The starting design was a helical minibinder of 89 residues that sat with its third helix against the strands and loops of the bacterial immunity protein Imm1.

Target sequence: MSHDARDAQYREIWVEGPQGQQLCALINGELGWLMYLREPGDAGMSSRNPDYDGPEAASIDYLLENGQRDEYPASWALPVATLQRAIDAFRADGLPPAFVLWHRDD

Starting design: LRPLSKEQARQLLEFILSQLDGLLAESKAAGNASAIETIEAIMKQAKEGIKEGLFEEAAERVYNAFRNFVRKYRLAENHEELKAFVRSI

Modelled complex:
């Protein structure tokens, strides 16, 4: 098993809701990004960070379990504590947590 | 996804439909009912967008849905092919 700090740095979490909804969290260190899917074939919704005050052009990469890298604006990333709170809320009812600012990707 | 012209959006929709045709055949051969359902839902959205002439809106929606499918089913090669195609148009 690799003990590389990069392995500890990246996480990919998929959670299924009570009605078949899906929540995906991609994590890079202390920041992460959320995607919510209501049904099969859904374009979904993804998180935005209205409190972001860094460079507009900055981006954050995420490493998925299959080796794929995704890259998104840093302004879309939330603190991991917020992601965990969102995951907990989602597990309860399968709804997109109201305390997250969601962007409709449809 | 960067803003696309109407023609670029049509090309992207057709590319994704071509990819989904292959993935559907593979999913049917594997008996993966969940993948089949998802693929068919995405294909329906793409075909409806083309039929209605709503290329830019449908392309964005279908692109996101296809990426979600590729991510969930860990299809790294399809992800890389999509990236290369988008870069080429």
């Amino acid at each position: 098993m690799s003990h590389d700090a990069r392995d500890a740095q990246y996480r990919e979490i998929w959670v299924e809701g009570p009605q078949g909804q899906q929540l995906c969290a991609l994590i890079n260190g202390e920041l992460g990004w959320l995607m919510y899917l209501r049904e099969p074939g859904d374009a979904g919704m993804s998180s935005r960070n209205p409190d972001y005050d860094g460079p507009e052009a900055a981006s954050i990469d995420y490493l998925l379990e299959n080796g794929q890298r995704d890259e998104y604006p840093a302004s879309w990333a939330l603190p991991v504590a917020t992601l965990q709170r969102a995951i907990d809320a989602f597990r309860a009812d399968g709804l997109p947590p109201a305390f997250v600012l969601w962007h409709r990707d449809d | 996804l960067r803003p696309l012209s109407k023609e670029q959006a049509r090309q992207l929709l057709e590319f994704i439909l071509s990819q989904l045709d292959g993935l559907l055949a593979e999913s049917k051969a594997a008996g993966n009912a969940s993948a089949i359902e998802t693929i068919e839902a995405i294909m329906k959205q793409a075909k409806e967008g083309i039929k209605e002439g709503l290329f830019e809106e449908a392309a964005e929606r279908v692109y996101n849905a296809f990426r979600n499918f590729v991510r969930k089913y860990r299809l790294a090669e399809n992800h890389e092919e999509l990236k290369a195609f988008v870069r080429s148009i």

The binder's Arg71 lay among target Trp14, Trp33, Met35 and Leu64, with a salt bridge to Asp70 and a hydrogen bond to Tyr72. Binder Asn64 and Asn68 hydrogen-bonded to the target's backbone. The second helix rested on target Pro40 and Gly41, while the fourth helix and the loop before it reached target Glu65, Asn66 and Gln68.

All structures and binding outcomes here were predictions, with no measured affinities behind them. Each mutant was made from the best design so far, called the template, and compared with it.

The first mutant had methionine in place of Arg61, a third-helix residue that lay against target Asp106. Weighed against the template, its predicted binding was judged better, and it became the new template. Met61 kept that contact. In the fourth helix, Ala76 and His79 engaged target Asn66 and Glu80 hydrogen-bonded to target Gln68, while the third helix lost some contacts. Closer seating of the fourth helix may have explained the gain.

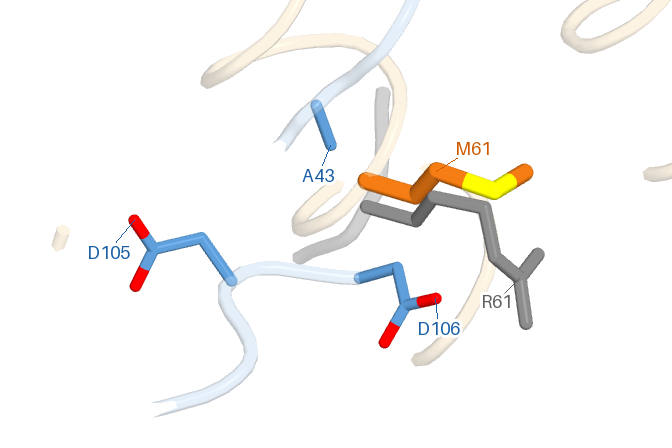
Methionine (new, orange) in place of Arg61 (old, gray), with target Ala43, Asp105 and Asp106 in blue. Dashes in these pictures mark polar contacts in a single prediction; only those that persist from model to model count as bonds in the text.

Next came arginine in place of Glu60, which lay at the edge of contact with target Asp105, and tyrosine in place of Val70, whose backbone hydrogen-bonded to target Asn66. This mutant was expected to bind far less avidly than the template. It could not be placed reliably on the target, so no contacts showed whether the reversed charge or the bulky ring was responsible.

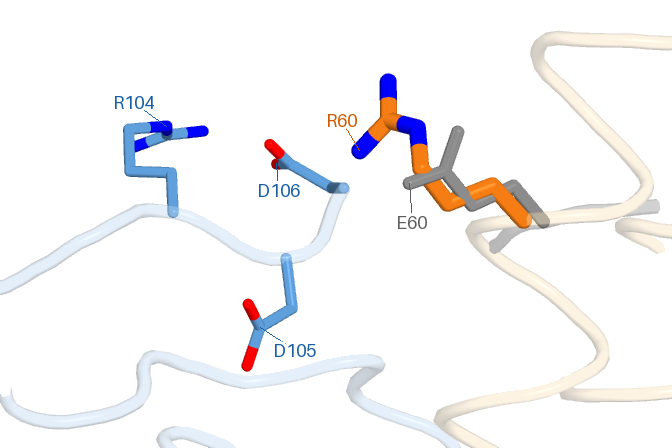
Arginine in place of Glu60, with target Arg104, Asp105 and Asp106.

Another mutant had glutamine in place of Leu75 and tyrosine in place of Ala76, where the loop entered the fourth helix. The leucine had grazed target Asn66 and the alanine had rested on it. Predicted binding got much worse. Gln75 still grazed that asparagine, but Tyr76 lay on target Gly67 and Gln68, and binder His79, Glu80 and Lys83 lost hydrogen bonds. The ring may have propped the helix away.

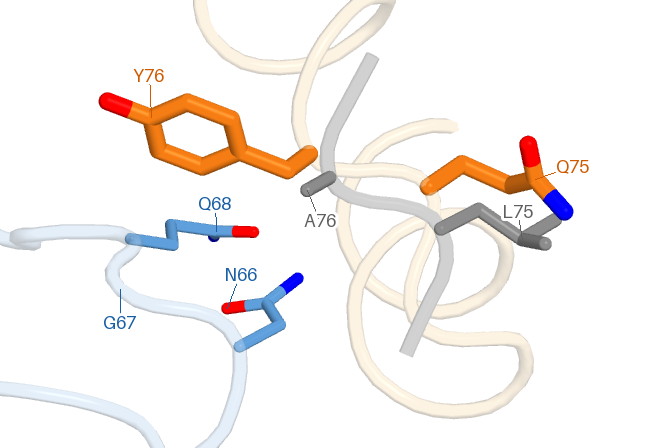
Glutamine in place of Leu75 and tyrosine in place of Ala76, with target Asn66, Gly67 and Gln68.

Glycine went in place of Arg74, a loop residue that leaned on target Glu65. Against the template, modelled binding was judged far worse. Gly74 made a backbone hydrogen bond to target Asn66, but the contact with target Glu65 disappeared, as did several made by the fourth helix. Glycine removed a positive charge beside an acidic residue and probably loosened the loop.

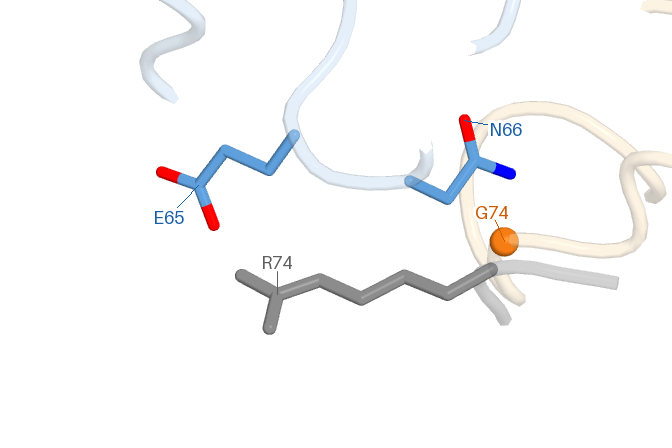
Glycine in place of Arg74, with target Glu65 and Asn66.

Leucine was put in place of Lys72, which lay against target Trp14 near the end of the third helix. The mutant was predicted to bind much less avidly than the template. Leu72 still touched the tryptophan and binder Arg67 gained a salt bridge to target Asp70, but the fourth helix lost hydrogen bonds. Lysine's flexible chain and charged tip may have suited the aromatic ring better than a branched hydrocarbon did.

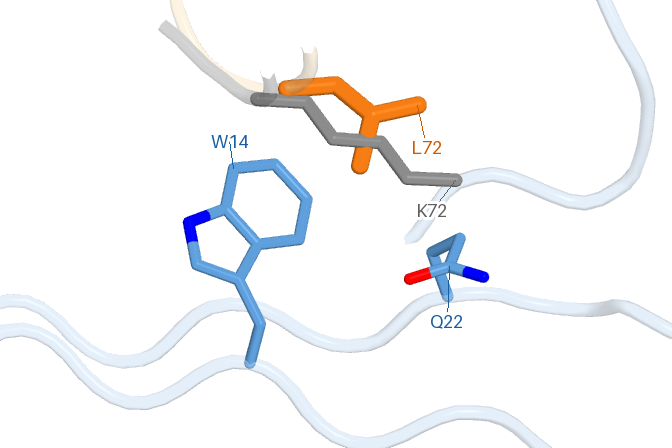
Leucine in place of Lys72, with target Trp14 and Gln22.

With valine in place of Leu75, the loop residue that grazed target Asn66, computed binding got far worse. Val75 made the same marginal contact and the rest of the interface was unchanged, so the contacts did not explain the loss.

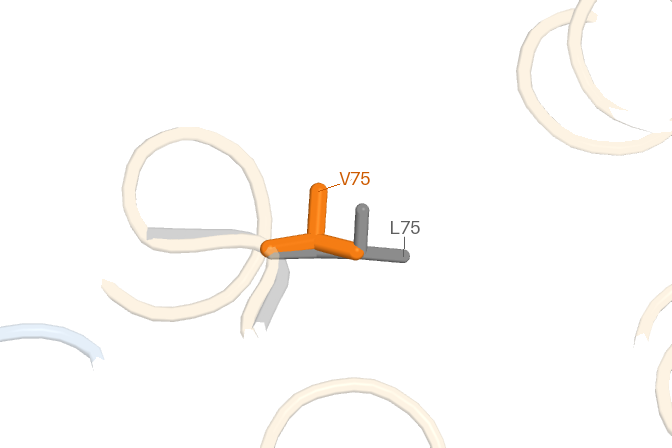
Valine in place of the binder's Leu75.

The next mutant combined valine in place of Ala59, which had no lasting contact with the target, and methionine in place of Arg74, the neighbor of target Glu65. Its predicted binding was judged worse than the template's. Met74 exchanged that contact for a backbone hydrogen bond to target Asn66, and the second and fourth helices lost contacts. A long neutral chain seemed a poor substitute for arginine, though Val59 could also have contributed.

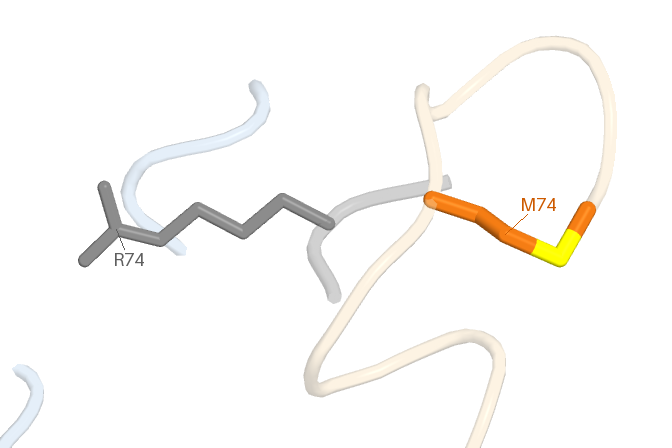
Methionine in place of Arg74, with the old binder laid onto the new pose.

Valine in place of Lys72 was paired with tyrosine in place of Leu75. The old residues had rested on target Trp14 and brushed target Asn66, respectively. This mutant was expected to bind far less avidly than the template. No dependable binding position emerged. The result fitted the earlier losses at both positions, without separating the two changes.

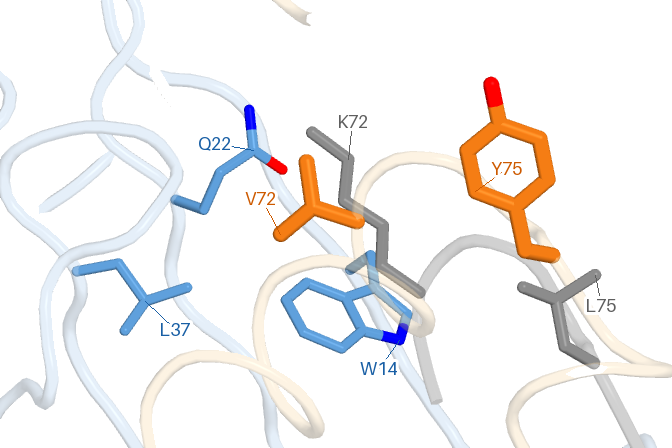
Valine in place of Lys72 and tyrosine in place of Leu75, with target Trp14, Gln22 and Leu37.

Asparagine went in place of Arg71, which touched target Leu64, Asp70 and Tyr72. Here, predicted binding got much worse. Asn71 stayed against target Leu64 and hydrogen-bonded to target Gln68 and Asp70, but the salt bridge and the bond to the tyrosine were gone, and the binder shifted. A short, neutral amide apparently could not supply arginine's reach and charge.

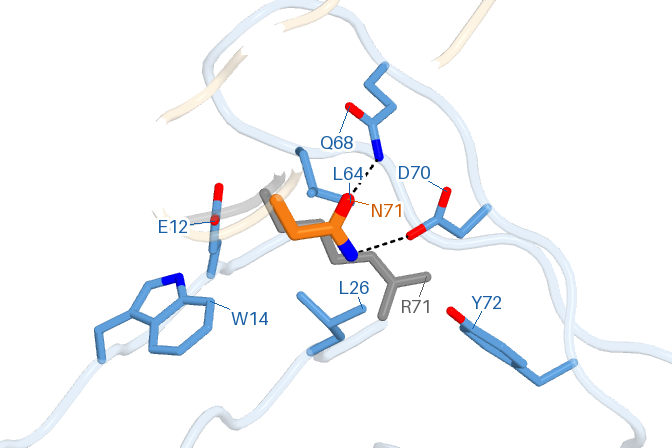
Asparagine in place of Arg71, with target residues including Leu64, Gln68, Asp70 and Tyr72.

Asparagine in place of Arg71 was then joined by arginine in place of Lys83. That fourth-helix lysine had formed a salt bridge with target Asp70 and hydrogen bonds with target Gln68 and the Arg69 backbone. Compared with the template, modelled binding was judged far worse. Asn71 touched target Leu64 and Gln68, and Arg83 kept only the backbone bond. Neither position now paired with target Asp70, a plausible reason for the loss.

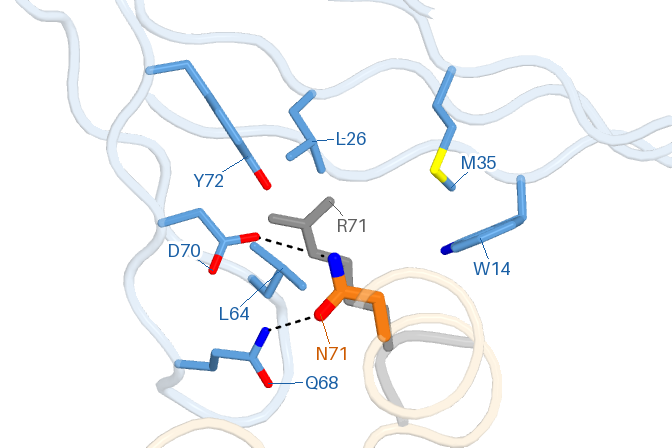
Asparagine in place of Arg71, with target residues including Trp14, Leu64, Gln68 and Asp70.

Another mutant carried phenylalanine in place of Asn68 and glycine in place of Ala76. The asparagine had touched target Leu37 and hydrogen-bonded to the backbone of target Asp42 and Ala43, and the alanine had rested on target Asn66. It was predicted to bind much less avidly than the template. Its placement was uncertain. A phenyl ring cannot make the amide's hydrogen bonds and glycine tends to weaken helices, so either change could have hurt.

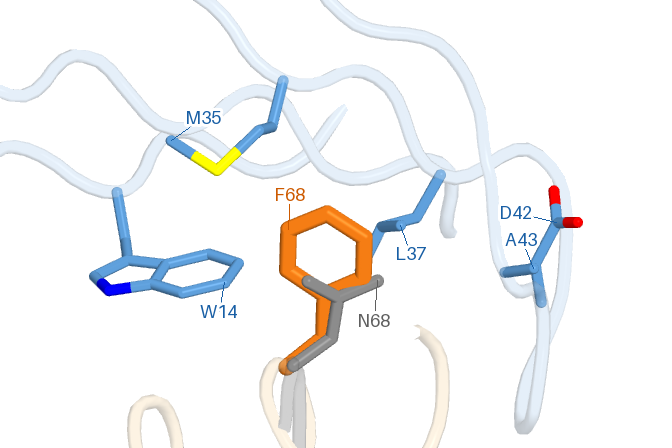
Phenylalanine in place of Asn68, overlaid on the template's pose, with target Trp14, Met35, Leu37, Asp42 and Ala43.

Phenylalanine in place of Ala65, which skimmed target Gly41, Asp42 and Ala43, came with isoleucine in place of Lys72, the partner of target Trp14. For this pair, computed binding got far worse. The complex had no well-defined arrangement. The ring may have crowded the target loop, though losing the lysine could have been enough.

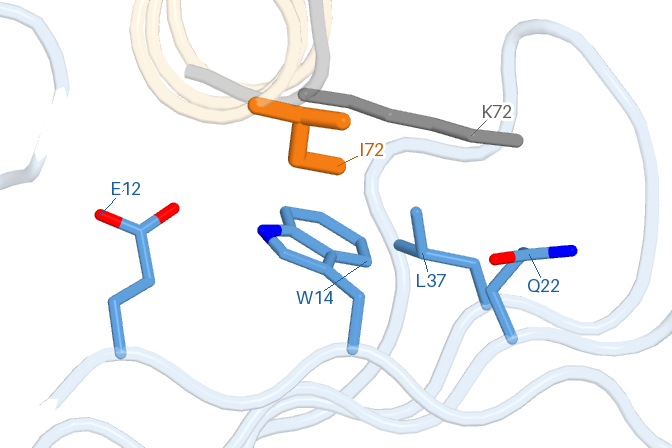
Isoleucine in place of Lys72, overlaid on the template's pose, with target Glu12, Trp14, Gln22 and Leu37.

Leucine in place of Lys72, beside target Trp14, returned along with phenylalanine in place of His79, which had hydrogen-bonded to target Asn66 and leaned on target Gln68. Predicted binding was judged far worse than the template's. The mutant could not be positioned with confidence. Phenylalanine lacked histidine's hydrogen-bonding nitrogens, but Leu72 alone had already caused a large drop, so the cost of Phe79 remained unknown.

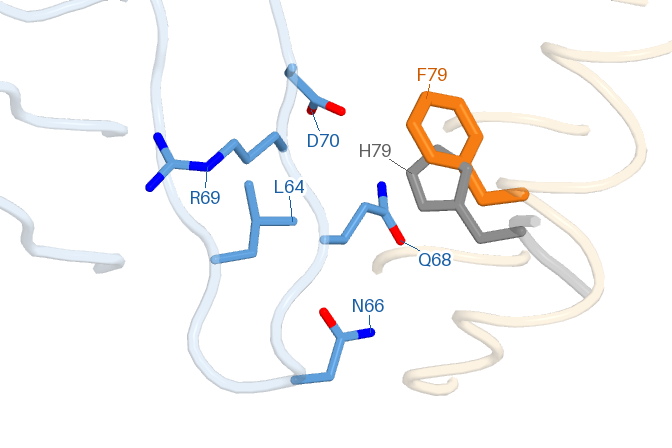
Phenylalanine in place of His79, with target Leu64, Asn66, Gln68, Arg69 and Asp70.

The next mutant had arginine back in place of Met61, which touched target Asp106, and lysine in place of Ala76, which touched target Asn66. It was expected to bind more avidly than the template, and it took over that role. Each new residue kept the same partner, so the contacts offered no clear reason. However, this design differed from the start only by Lys76, which pointed to the lysine as useful. Its long chain and charged tip may have suited the polar target loop.

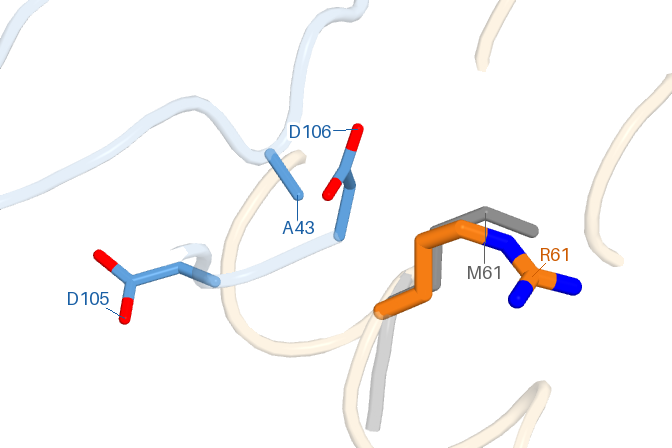
Arginine in place of Met61, with target Ala43, Asp105 and Asp106.

Glycine in place of Arg74, which still leaned on target Glu65, was combined with glutamate in place of Arg87, a fourth-helix residue with no persistent target contact. Modelled binding got worse. Gly74 again bonded to target Asn66 through its backbone, while binder Val70, His79 and Glu80 lost hydrogen bonds. This resembled the effect of the glycine alone, but with a different template, the smaller penalty could not be credited to Glu87.

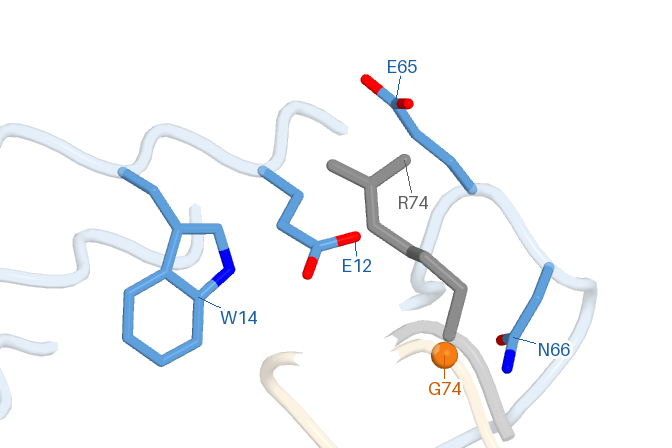
Glycine in place of Arg74, with target Glu12, Trp14, Glu65 and Asn66.

In the second helix, phenylalanine went in place of Glu37, which rested on target Pro40. Set against the template, its predicted binding was judged far worse. Phe37 still lay on the proline and no other contact changed, leaving the loss unexplained, especially as aromatic rings often stack well on proline.

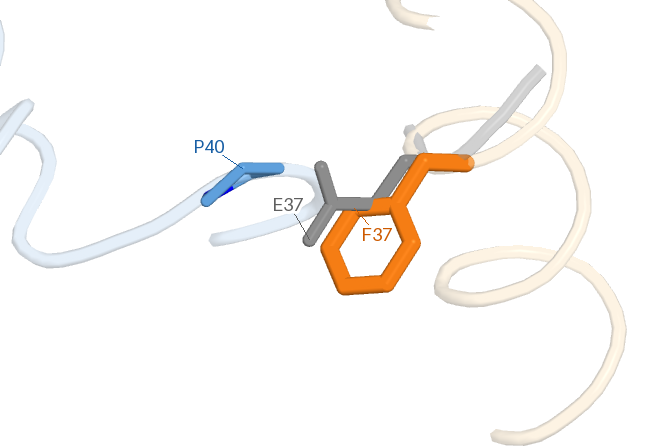
Phenylalanine in place of Glu37, with target Pro40.

Lysine in place of Gln11, in the first helix, came with valine in place of Glu60, in the third. Neither old residue touched the target consistently. The mutant was predicted to bind more avidly than the template, and both changes were kept. Lys11 made no lasting contact, Val60 brushed target Asp105 and Asp106, and binder Asn64 settled against target Asp105. Removing a negative charge near those aspartates may have eased repulsion, although neither change was tested alone and the earlier pair containing Arg60 had fared badly.

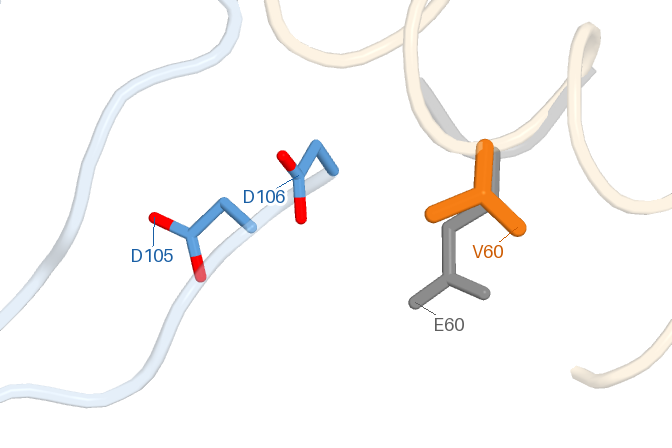
Valine in place of Glu60, with target Asp105 and Asp106.

Isoleucine in place of Glu37, on target Pro40, was paired with phenylalanine in place of Ala65, which skimmed target Gly41 to Ala43. With these changes, computed binding got much worse. No reliable placement was found, as with the other mutant containing Phe65. That suggested little room for a ring there, but both mutants had also altered another sensitive position.

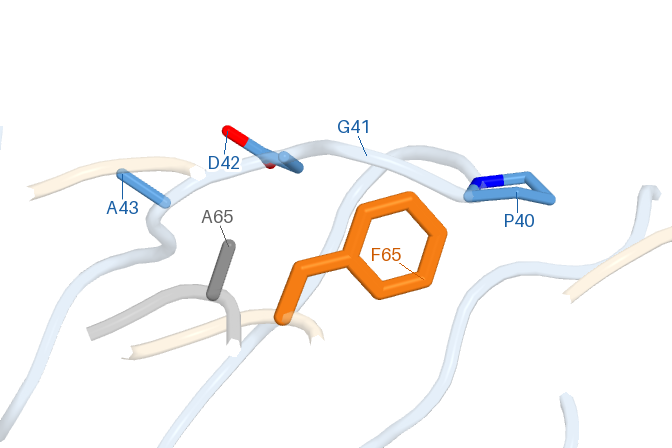
Phenylalanine in place of Ala65, with target Pro40, Gly41, Asp42 and Ala43.

The best design overall had lysine in place of Gln11, valine in place of Glu60 and lysine in place of Ala76. Its interface was modelled with confidence, and it was predicted to bind far better than the starting design.

Final design: LRPLSKEQARKLLEFILSQLDGLLAESKAAGNASAIETIEAIMKQAKEGIKEGLFEEAAVRVYNAFRNFVRKYRLKENHEELKAFVRSI

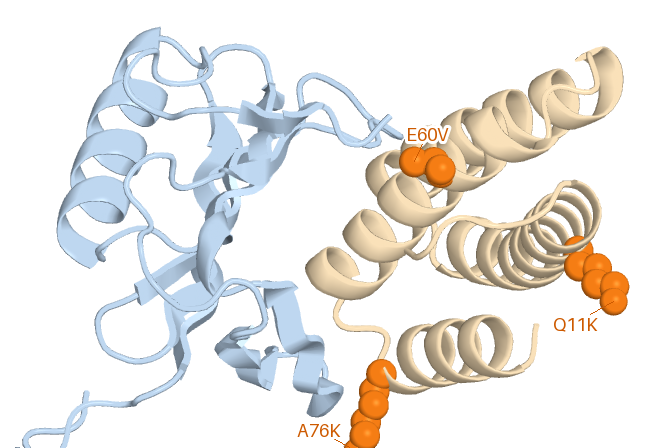
The whole final complex, with the target in pale blue, the binder in pale orange and the side chains that differ from the start as orange spheres.

The predictions favored a largely polar interface with long, positively charged side chains on the binder: Arg71 paired with target Asp70, Lys72 against target Trp14 and Gln22, and Arg74 beside target Glu65. Single changes at each of these were costly. Binder Asn64 and Asn68 offered amides to the target's backbone, and the second helix covered target Pro40 and Gly41. In the fourth helix, Lys76 rested on target Asn66, while His79, Glu80 and Lys83 made polar bonds along the target from Asn66 to Asp70. Many poorer mutants lost some of those bonds, even as they gained third-helix contacts.

Near target Asp105 and Asp106, the predictions accepted methionine or arginine at binder position 61 and favored neutral Val60 together with Lys11. They disfavored glycine or methionine at position 74, hydrophobic replacements for Lys72, and the changes tried at Glu37 and Leu75, despite those two residues' modest contacts. Position 65 seemed best left small, and every mutant that added an aromatic ring was predicted to bind far worse, although only Phe37 was tested alone.